# An antibody Fv against cathepsin L from Geodia barretti

Let's begin with the surface our antibody covers. On cathepsin L from the sponge Geodia barretti, several strands present a largely aromatic patch. Beside it lie a bit of helix and loops offering serines, a histidine, a glutamate and exposed backbone.

The target sequence: MSGSVAVPTGDEKELQAAVASVGPVAVAVDGRNKAFRYYSSGVYDASRCSSSNIQHAMVVTGYGTFSGKDYWLVKNSWGSHWGMEGYILMSRNQYNQCGIATDASYPTL

The starting Fv: VH: QVQLQQSGAELSKPGASVKMSCKASGYDMDLGRMHWIKQRPGQGLEWIGYINPFFDKIEYNQNFKDKATLTADKSSSTAYMELSSLTSEDSAVYYCARLKGFEHYWGQGTTLTVSS VL: DIQLTQSPSSLAVSAGDNVTMSCKSSQSVLDSDLGEMLLAWYQQKPGQSPKLLIYWADERQSGVPDRFTGSGSGTDFTLTISRVQVEDLAIYYCHQYYGGDTFGGGTKLEIK

Co-folded model of the target and the binder:
């Protein structure tokens, strides 16, 4: 399989449009913070993560708003015991937090 | 302060049903699992099941799938458990609990007495 | 179902003693992606709700005295209480949250 479309770097509006139109979008985030490793529930709002030093691959599968906080619904690869049934709600529209939109892409075929 | 406040003690007759509540404050109950646990007098802890309101997911211990019904009301931050077809074996303290990683919070328990 | 077997079922010791109790799982509770054992230890004093002591097999919850130590790997887990105090009178339960949720049968600790 060749061909992929990159979401414009850091552009969460375009990431949202991509998720809405094609479904799952591959992303990488800065997942080094202990708060990420130990994430249990709620909208993740990390005070110390990089928007450029990203190393942890995940899949954005949706988005929404909960209790006034915009989020990305992101599937992690650490099984269903981690986070919210294997998902994390990551802050959306908070200055590309943890690099959620820094290296986002989806396949074409 | 995280608090799980459970409804008061219940006295019921065999064959009846009872519905007890667990009101959450200080955290967002809608974003995680609410567990229910049974403890008969002088006995250990027995997991009943959980409800996750965000994903509309409910999981039951097989031993309780025909006994317990779990629901939640997001607007009042309250989880409910209904026990049906009560017998003396259902006499116990019932806890609601948040049991995830380091987020472990227990309600004070609801005592159910089923007397014939 | 993942079964948890606790032993002994009860212990009677003097204040100041060290105690060790065991929890064995019928299958591994290691989450290899997270790198953590999904096992917790609870203390339940008479008339009280259970209180978390240890999570991820060996991580002490905030506010728990350092005389409580969790250890183990895979299927074999241990709670150690050094210099047992009178207020440690309780039943201790292990709990696995790797596959479903199950509790061990408990170990009753009696003082004097």
């Amino acid at each position: 399989m060749s061909g992929s479309v990159a979401v414009p770097t850091g552009d969460e509006k375009e990431l949202q449009a991509a998720v809405a139109s094609v479904g799952p979008v591959a992303v990488a985030v800065d997942g080094r913070n202990k708060a990420f490793r130990y994430y249990s529930s709620g909208v993740y709002d990390a005070s110390r993560c990089s928007s450029s030093n990203i190393q942890h691959a995940m899949v954005v599968t949706g988005y929404g708003t909960f209790s006034g906080k915009d989020y990305w619904l992101v599937k992690n690869s650490w099984g269903s015991h981690w986070g919210m049934e294997g998902y994390i709600l990551m802050s959306r529209n908070q200055y590309n937090q943890c690099g959620i939109a820094t290296d986002a892409s989806y396949p074409t075929l | 302060q995280v608090q799980l406040q459970q409804s008061g003690a219940e006295l019921s007759k065999p064959g009846a049903s009872v519905k007890m509540s667990c009101k959450a404050s200080g955290y967002d109950m809608d974003l995680g699992r609410m567990h229910w646990i049974k403890q008969r007098p002088g006995q250990g802890l027995e997991w009943i099941g959980y409800i996750n309101p965000f994903f509309d997911k409910i999981e039951y211990n097989q031993n309780f799938k025909d006994k317990a019904t779990l629901t939640a009301d997001k607007s009042s931050s309250t989880a409910y458990m209904e026990l049906s077809s009560l017998t003396s074996e259902d006499s116990a303290v019932y806890y609601c609990a948040r049991l995830k990683g380091f987020e472990h919070y227990w309600g004070q328990g609801t005592t159910l007495t089923v007397s014939s | 179902d993942i079964q948890l077997t606790q032993s002994p079922s009860s212990l009677a010791v003097s204040a100041g003693d060290n105690v060790t109790m065991s929890c064995k799982s019928s299958q591994s509770v290691l989450d290899s992606d997270l790198g953590e054992m999904l096992l917790a230890w609870y203390q339940q004093k008479p008339g009280q709700s259970p209180k978390l002591l240890i999570y991820w097999a060996d991580e002490r919850q905030s506010g728990v005295p350092d005389r409580f130590t969790g250890s183990g790997s895979g299927t074999d887990f241990t709670l150690t209480i050094s210099r047992v105090q009178v207020e440690d009178l309780a039943i201790y339960y292990c709990h696995q949250y790797y596959g479903g949720d199950t509790f061990g049968g408990g170990t009753k600790l009696e003082i004097k």

HC and LC mark the antibody's heavy and light chains, and unprefixed residues belong to the target. Numbering is sequential along each chain. Every structure and binding outcome here is predicted, and none is measured. We compare each mutant with the baseline, the best design so far.

## HC leucine 31 to isoleucine, LC leucine 38 to asparagine

Predicted binding is far weaker. In the baseline, HC Leu31 rests against Gly42, Phe66 and Met84, and LC Leu38 against His81. The mutant cannot be placed reliably, so we can only suspect that altered branching or added polarity spoils the fit.

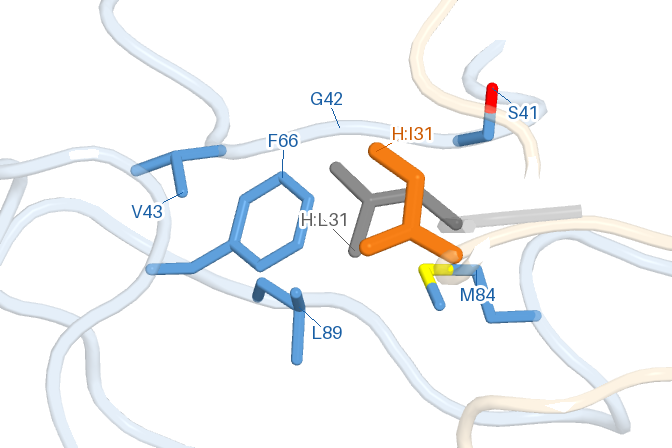
HC leucine 31 to isoleucine near Phe66 and Met84, with the old side chain gray, the new orange and target residues blue. Only one of the repeated predictions is pictured each time, with dashes for its possible hydrogen bonds; a bond that most other predictions lack is treated as absent in the text.

## HC arginine 98 to asparagine, LC tryptophan 56 to leucine, LC tyrosine 98 to asparagine

This mutant comes out behind in the prediction. Originally, HC Arg98 hydrogen-bonds to Ser40 and Ser41, LC Trp56 meets Tyr38, and LC Tyr98 holds His81. Smaller replacements may fall short, though we have no trustworthy pose to check.

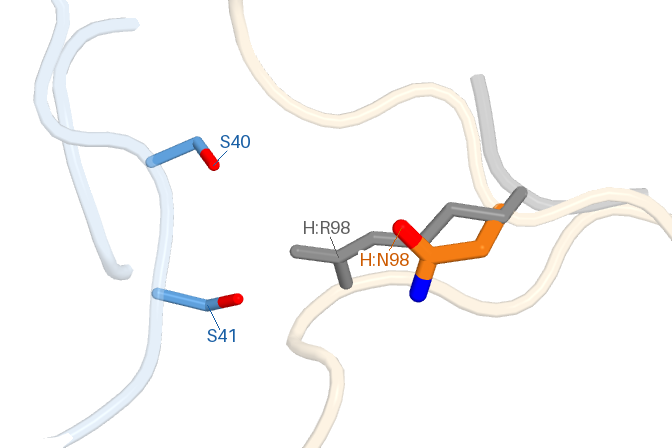
HC arginine 98 to asparagine beside Ser40 and Ser41.

## HC asparagine 52 to aspartate, HC phenylalanine 54 to aspartate

The predicted effect is negative, and the pose is uncertain. HC Asn52 normally hydrogen-bonds to Glu85, while HC Phe54 covers Tyr71, Met84 and Leu89. Negative charges probably suit neither an acidic neighbour nor a hydrophobic patch.

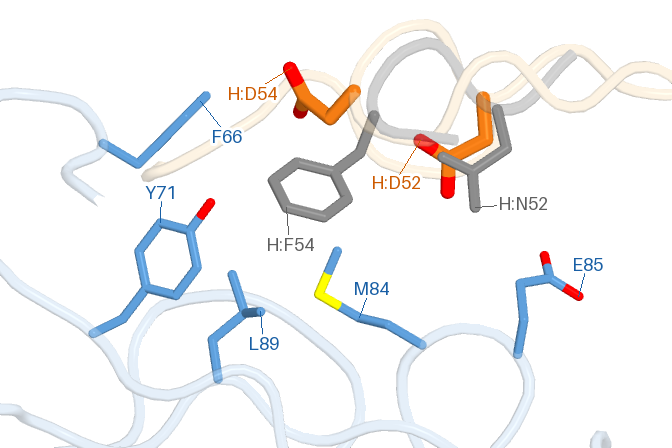
HC asparagine 52 and phenylalanine 54 to aspartate, overlaid on the baseline pose near Tyr71, Met84 and Glu85.

## HC phenylalanine 55 to histidine, HC lysine 100 to asparagine, LC aspartate 31 to threonine

Predicted affinity decreases sharply, and no dependable complex emerges. In the baseline, HC Phe55 lies against Met84, Glu85 and Tyr87, HC Lys100 hydrogen-bonds to the backbone of His81 and Gly83, and LC Asp31 grazes Trp78 and His81. Lost hydrophobic packing or lost reach could be responsible.

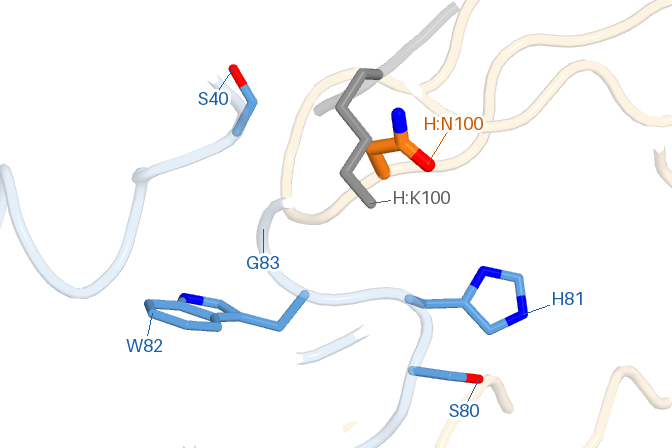
HC lysine 100 to asparagine near His81 and Gly83.

## HC aspartate 28 to phenylalanine, HC aspartate 30 to glutamate

Predicted binding is stronger, and this becomes our baseline. Both positions still touch Phe66, which larger side chains may cover better, although we cannot separate their contributions. The gain comes despite a lost hydrogen bond to Ser67, and despite LC Leu34 loosening from Arg37 and Trp78.

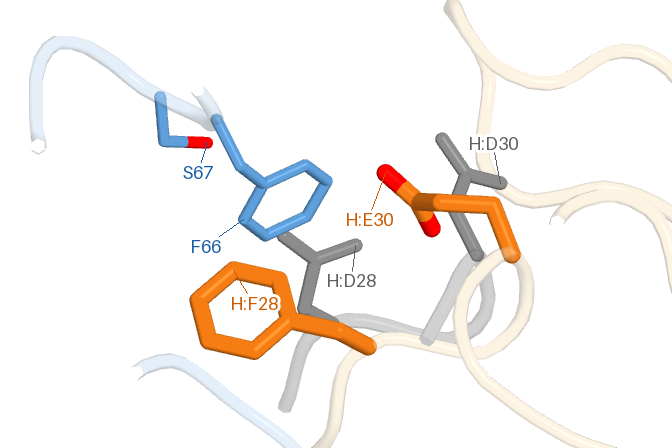
HC aspartate 28 to phenylalanine and aspartate 30 to glutamate beside Phe66 and Ser67.

## LC aspartate 33 to serine, LC tyrosine 98 to phenylalanine

Predicted affinity is essentially unchanged, so the baseline stays. LC Ser33 still meets Trp78, and LC Phe98 keeps both its packing and its backbone hydrogen bond with His81. The old charge and ring hydroxyl look dispensable.

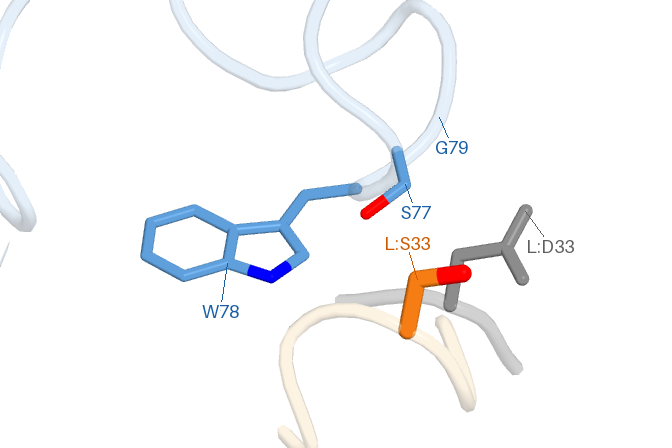
LC aspartate 33 to serine beside Trp78.

## HC glutamate 30 to lysine, HC phenylalanine 54 to methionine

Here the predicted effect is strongly negative, with no reliable pose. One substitution reverses a charge beside Phe66. The other removes a ring from Tyr71, Leu73, Met84 and Leu89, where flexible methionine may be a poor stand-in.

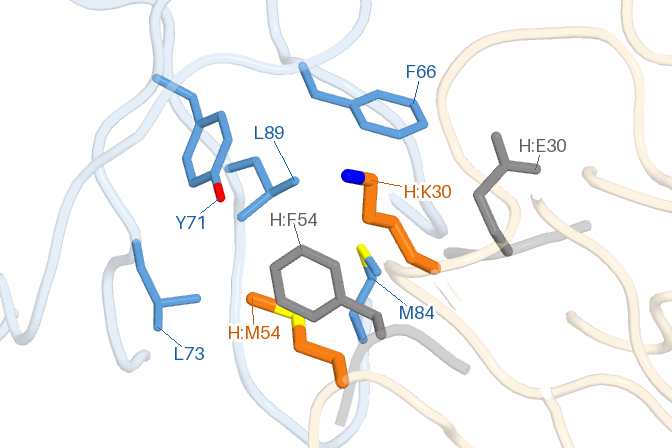
HC glutamate 30 to lysine and phenylalanine 54 to methionine near Phe66, Tyr71 and Met84.

## HC leucine 31 to phenylalanine, LC tyrosine 97 to serine

Predicted binding is weaker. Yet HC Phe31 adds Gly42 and Leu89 to leucine's partners, Phe66 and Met84, and polar contacts appear elsewhere. LC position 97 only brushes His81 either way. The contacts don't explain this loss.

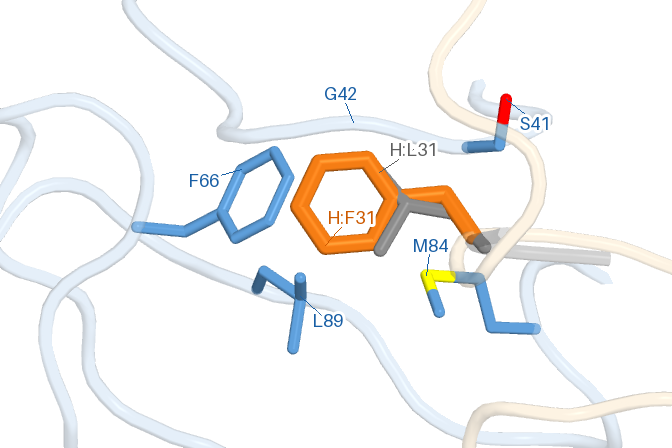
HC leucine 31 to phenylalanine among Gly42, Phe66, Met84 and Leu89.

## LC aspartate 33 to histidine, LC leucine 34 to isoleucine

This pair comes out ahead in the prediction, and we carry both forward. LC His33 stays against Trp78. Where leucine only skims Arg37 and Trp78, LC Ile34 settles onto Arg37 and Tyr38, its backbone hydrogen-bonding to the latter. LC Glu36 also gains a bond to Tyr38. That closer hold on the helix plausibly outweighs a bond lost between LC Tyr98 and His81.

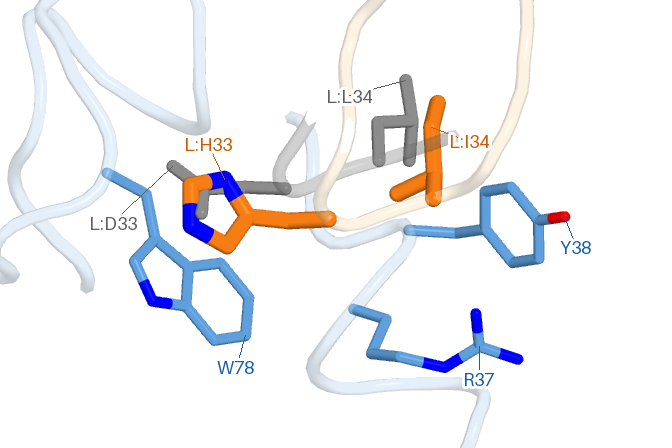
LC aspartate 33 to histidine and leucine 34 to isoleucine near Arg37, Tyr38 and Trp78, with the old binder overlaid on the new pose.

## HC phenylalanine 54 to isoleucine, HC lysine 100 to serine, LC glutamate 36 to tryptophan

We see a large decrease in predicted affinity. Gone are the ring on the hydrophobic patch, the lysine reaching the backbone of His81 and Gly83, and the glutamate bonded to Tyr38. Any of these could matter, and the mutant's placement is too uncertain to say more.

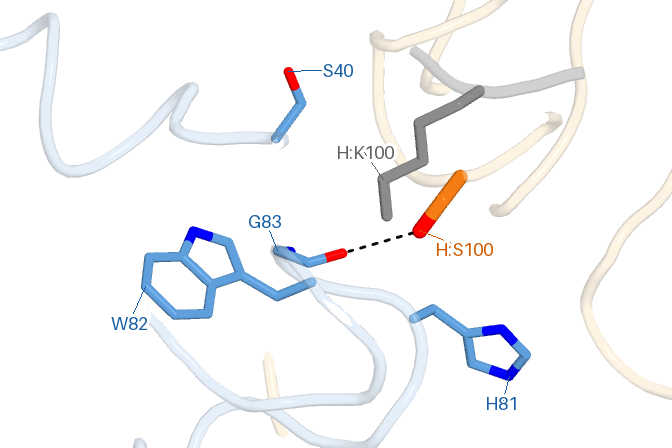
HC lysine 100 to serine near Ser40, His81 and Gly83.

## HC glutamate 103 to tyrosine, LC aspartate 31 to glutamate

The mutant falls far behind in the prediction. HC position 103 loses its faint contact with Ser40, while LC Glu31 keeps the hydrogen bond to His81 and adds packing there. Such modest changes leave the large drop unexplained.

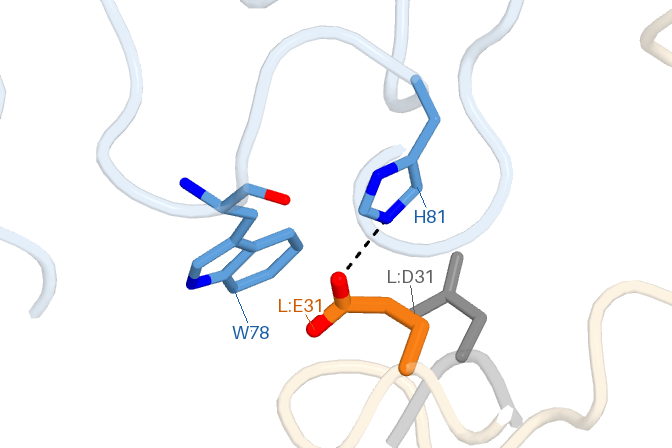
LC aspartate 31 to glutamate beside Trp78 and His81.

## HC leucine 31 to phenylalanine, HC arginine 98 to serine

Predicted binding is much weaker. HC Phe31 again adds Gly42 and Leu89, but HC Ser98 gives up arginine's light touch on Ser40 and Ser41, and HC Lys100 loses its bond to the His81 backbone. Crowding by the ring or poorer polar anchoring might contribute.

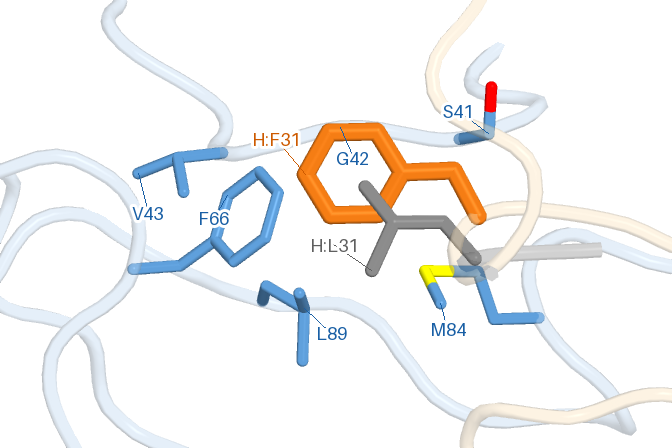
HC leucine 31 to phenylalanine near Gly42, Phe66 and Leu89.

## HC phenylalanine 28 to aspartate, HC glycine 101 to tyrosine, LC glutamate 36 to glutamine

Predicted affinity increases, and all three substitutions enter the baseline. HC Tyr101 lies against Tyr38, where glycine offers no lasting contact. The restored HC Asp28 still touches Phe66, and LC Gln36 preserves the hydrogen bond to Tyr38. New aromatic packing is an attractive explanation, but no mutant isolates it.

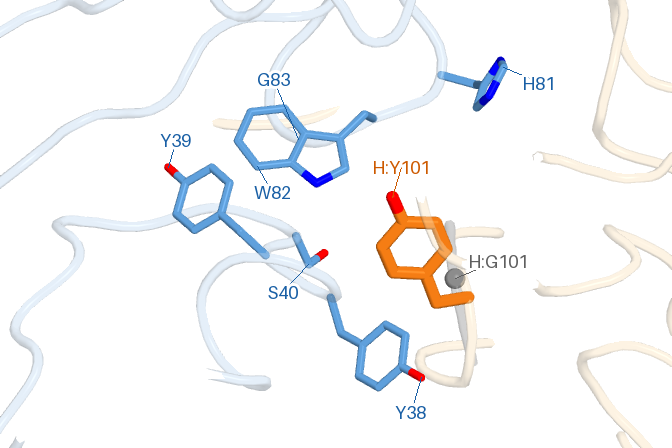
HC glycine 101 to tyrosine near Tyr38, Tyr39 and Gly83.

## HC leucine 31 to phenylalanine, LC isoleucine 34 to glutamine, LC tyrosine 97 to phenylalanine

The predicted effect is heavily negative. LC Gln34 trades packing against Arg37 and Tyr38 for hydrogen bonds with Arg37 and contact with Trp78. HC Phe31 spreads onto Ser41, Gly42 and Leu89, while LC position 97 remains marginal. Perhaps the new contacts cannot repay lost helix packing or an oversized ring.

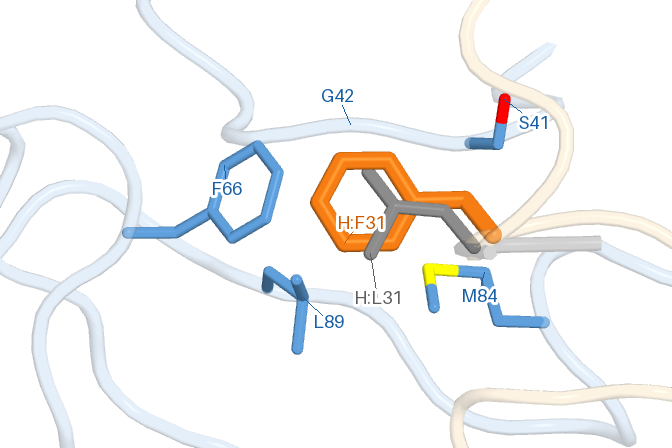
HC leucine 31 to phenylalanine near Ser41, Phe66 and Met84.

## HC asparagine 52 to histidine, HC leucine 99 to glutamine, LC isoleucine 34 to leucine

The prediction comes out about level, so we keep the baseline. HC His52 touches Glu85 without the hydrogen bond, HC position 99 still has no steady partner, and LC Leu34 keeps Tyr38 but releases Arg37. New bonds from HC Tyr101 to the backbone of Tyr39 and Gly83 may offset these losses and others at Ser40.

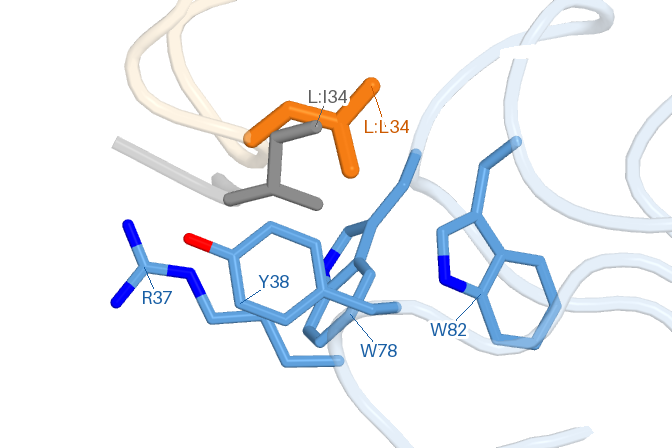
LC isoleucine 34 to leucine beside Arg37 and Tyr38.

## HC asparagine 52 to leucine, LC tyrosine 97 to glycine

Predicted binding is about the same, and neither substitution is kept. HC Leu52 stays against Glu85 without hydrogen-bonding, and LC Gly97, like the tyrosine, hardly reaches His81. Neither original side chain appears essential.

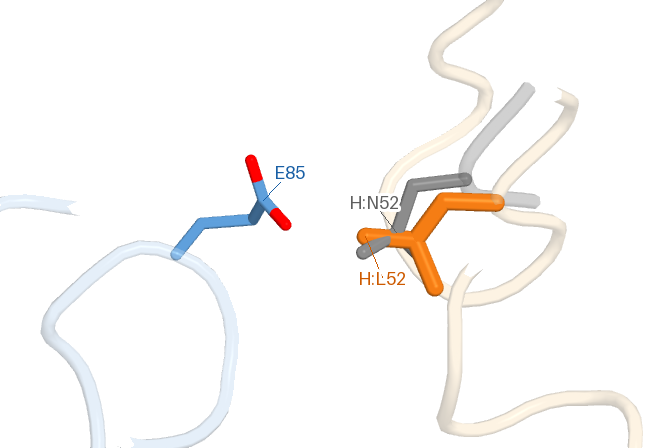
HC asparagine 52 to leucine beside Glu85.

## The final design and what this target wants

Our best design carries HC Glu30, HC Tyr101, LC His33, LC Ile34 and LC Gln36. Its predicted binding is far stronger than the starting Fv's, and its interface is modelled with confidence.

The final Fv: VH: QVQLQQSGAELSKPGASVKMSCKASGYDMELGRMHWIKQRPGQGLEWIGYINPFFDKIEYNQNFKDKATLTADKSSSTAYMELSSLTSEDSAVYYCARLKYFEHYWGQGTTLTVSS VL: DIQLTQSPSSLAVSAGDNVTMSCKSSQSVLDSHIGQMLLAWYQQKPGQSPKLLIYWADERQSGVPDRFTGSGSGTDFTLTISRVQVEDLAIYYCHQYYGGDTFGGGTKLEIK

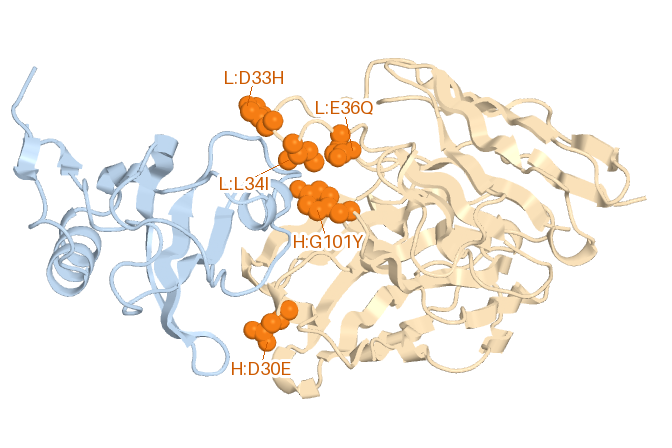
The final complex, with the target pale blue, the binder pale orange and side chains that differ from the start as orange spheres.

So what should we take away? Over the patch around Phe66 and Met84, the predictions favor hydrophobic side chains of particular shapes: leucine at HC 31 and phenylalanines at HC 54 and 55, with HC Glu30 alongside.

On the loops, they favor long polar side chains. HC Lys100 reaches the backbone of His81 and Gly83, while HC Arg98 and HC Glu103 hold Ser40. HC Arg33 and HC Lys57 form salt bridges with Glu85, though no mutant tests them.

At the helix, they favor surrounding Tyr38 with aromatic HC Tyr101 and LC Trp56, aliphatic LC Ile34, and a hydrogen-bonding partner at LC 36. Nearby, LC His33 meets Trp78, and LC Asp31, LC Leu38 and LC Tyr98 enclose His81.

Because the substitutions come in groups, our cautions are inferences. The predictions argue against isoleucine or phenylalanine at HC 31, removing the ring at HC 54, and shortening HC Arg98 or HC Lys100. They also warn us that more contacts need not mean stronger predicted binding.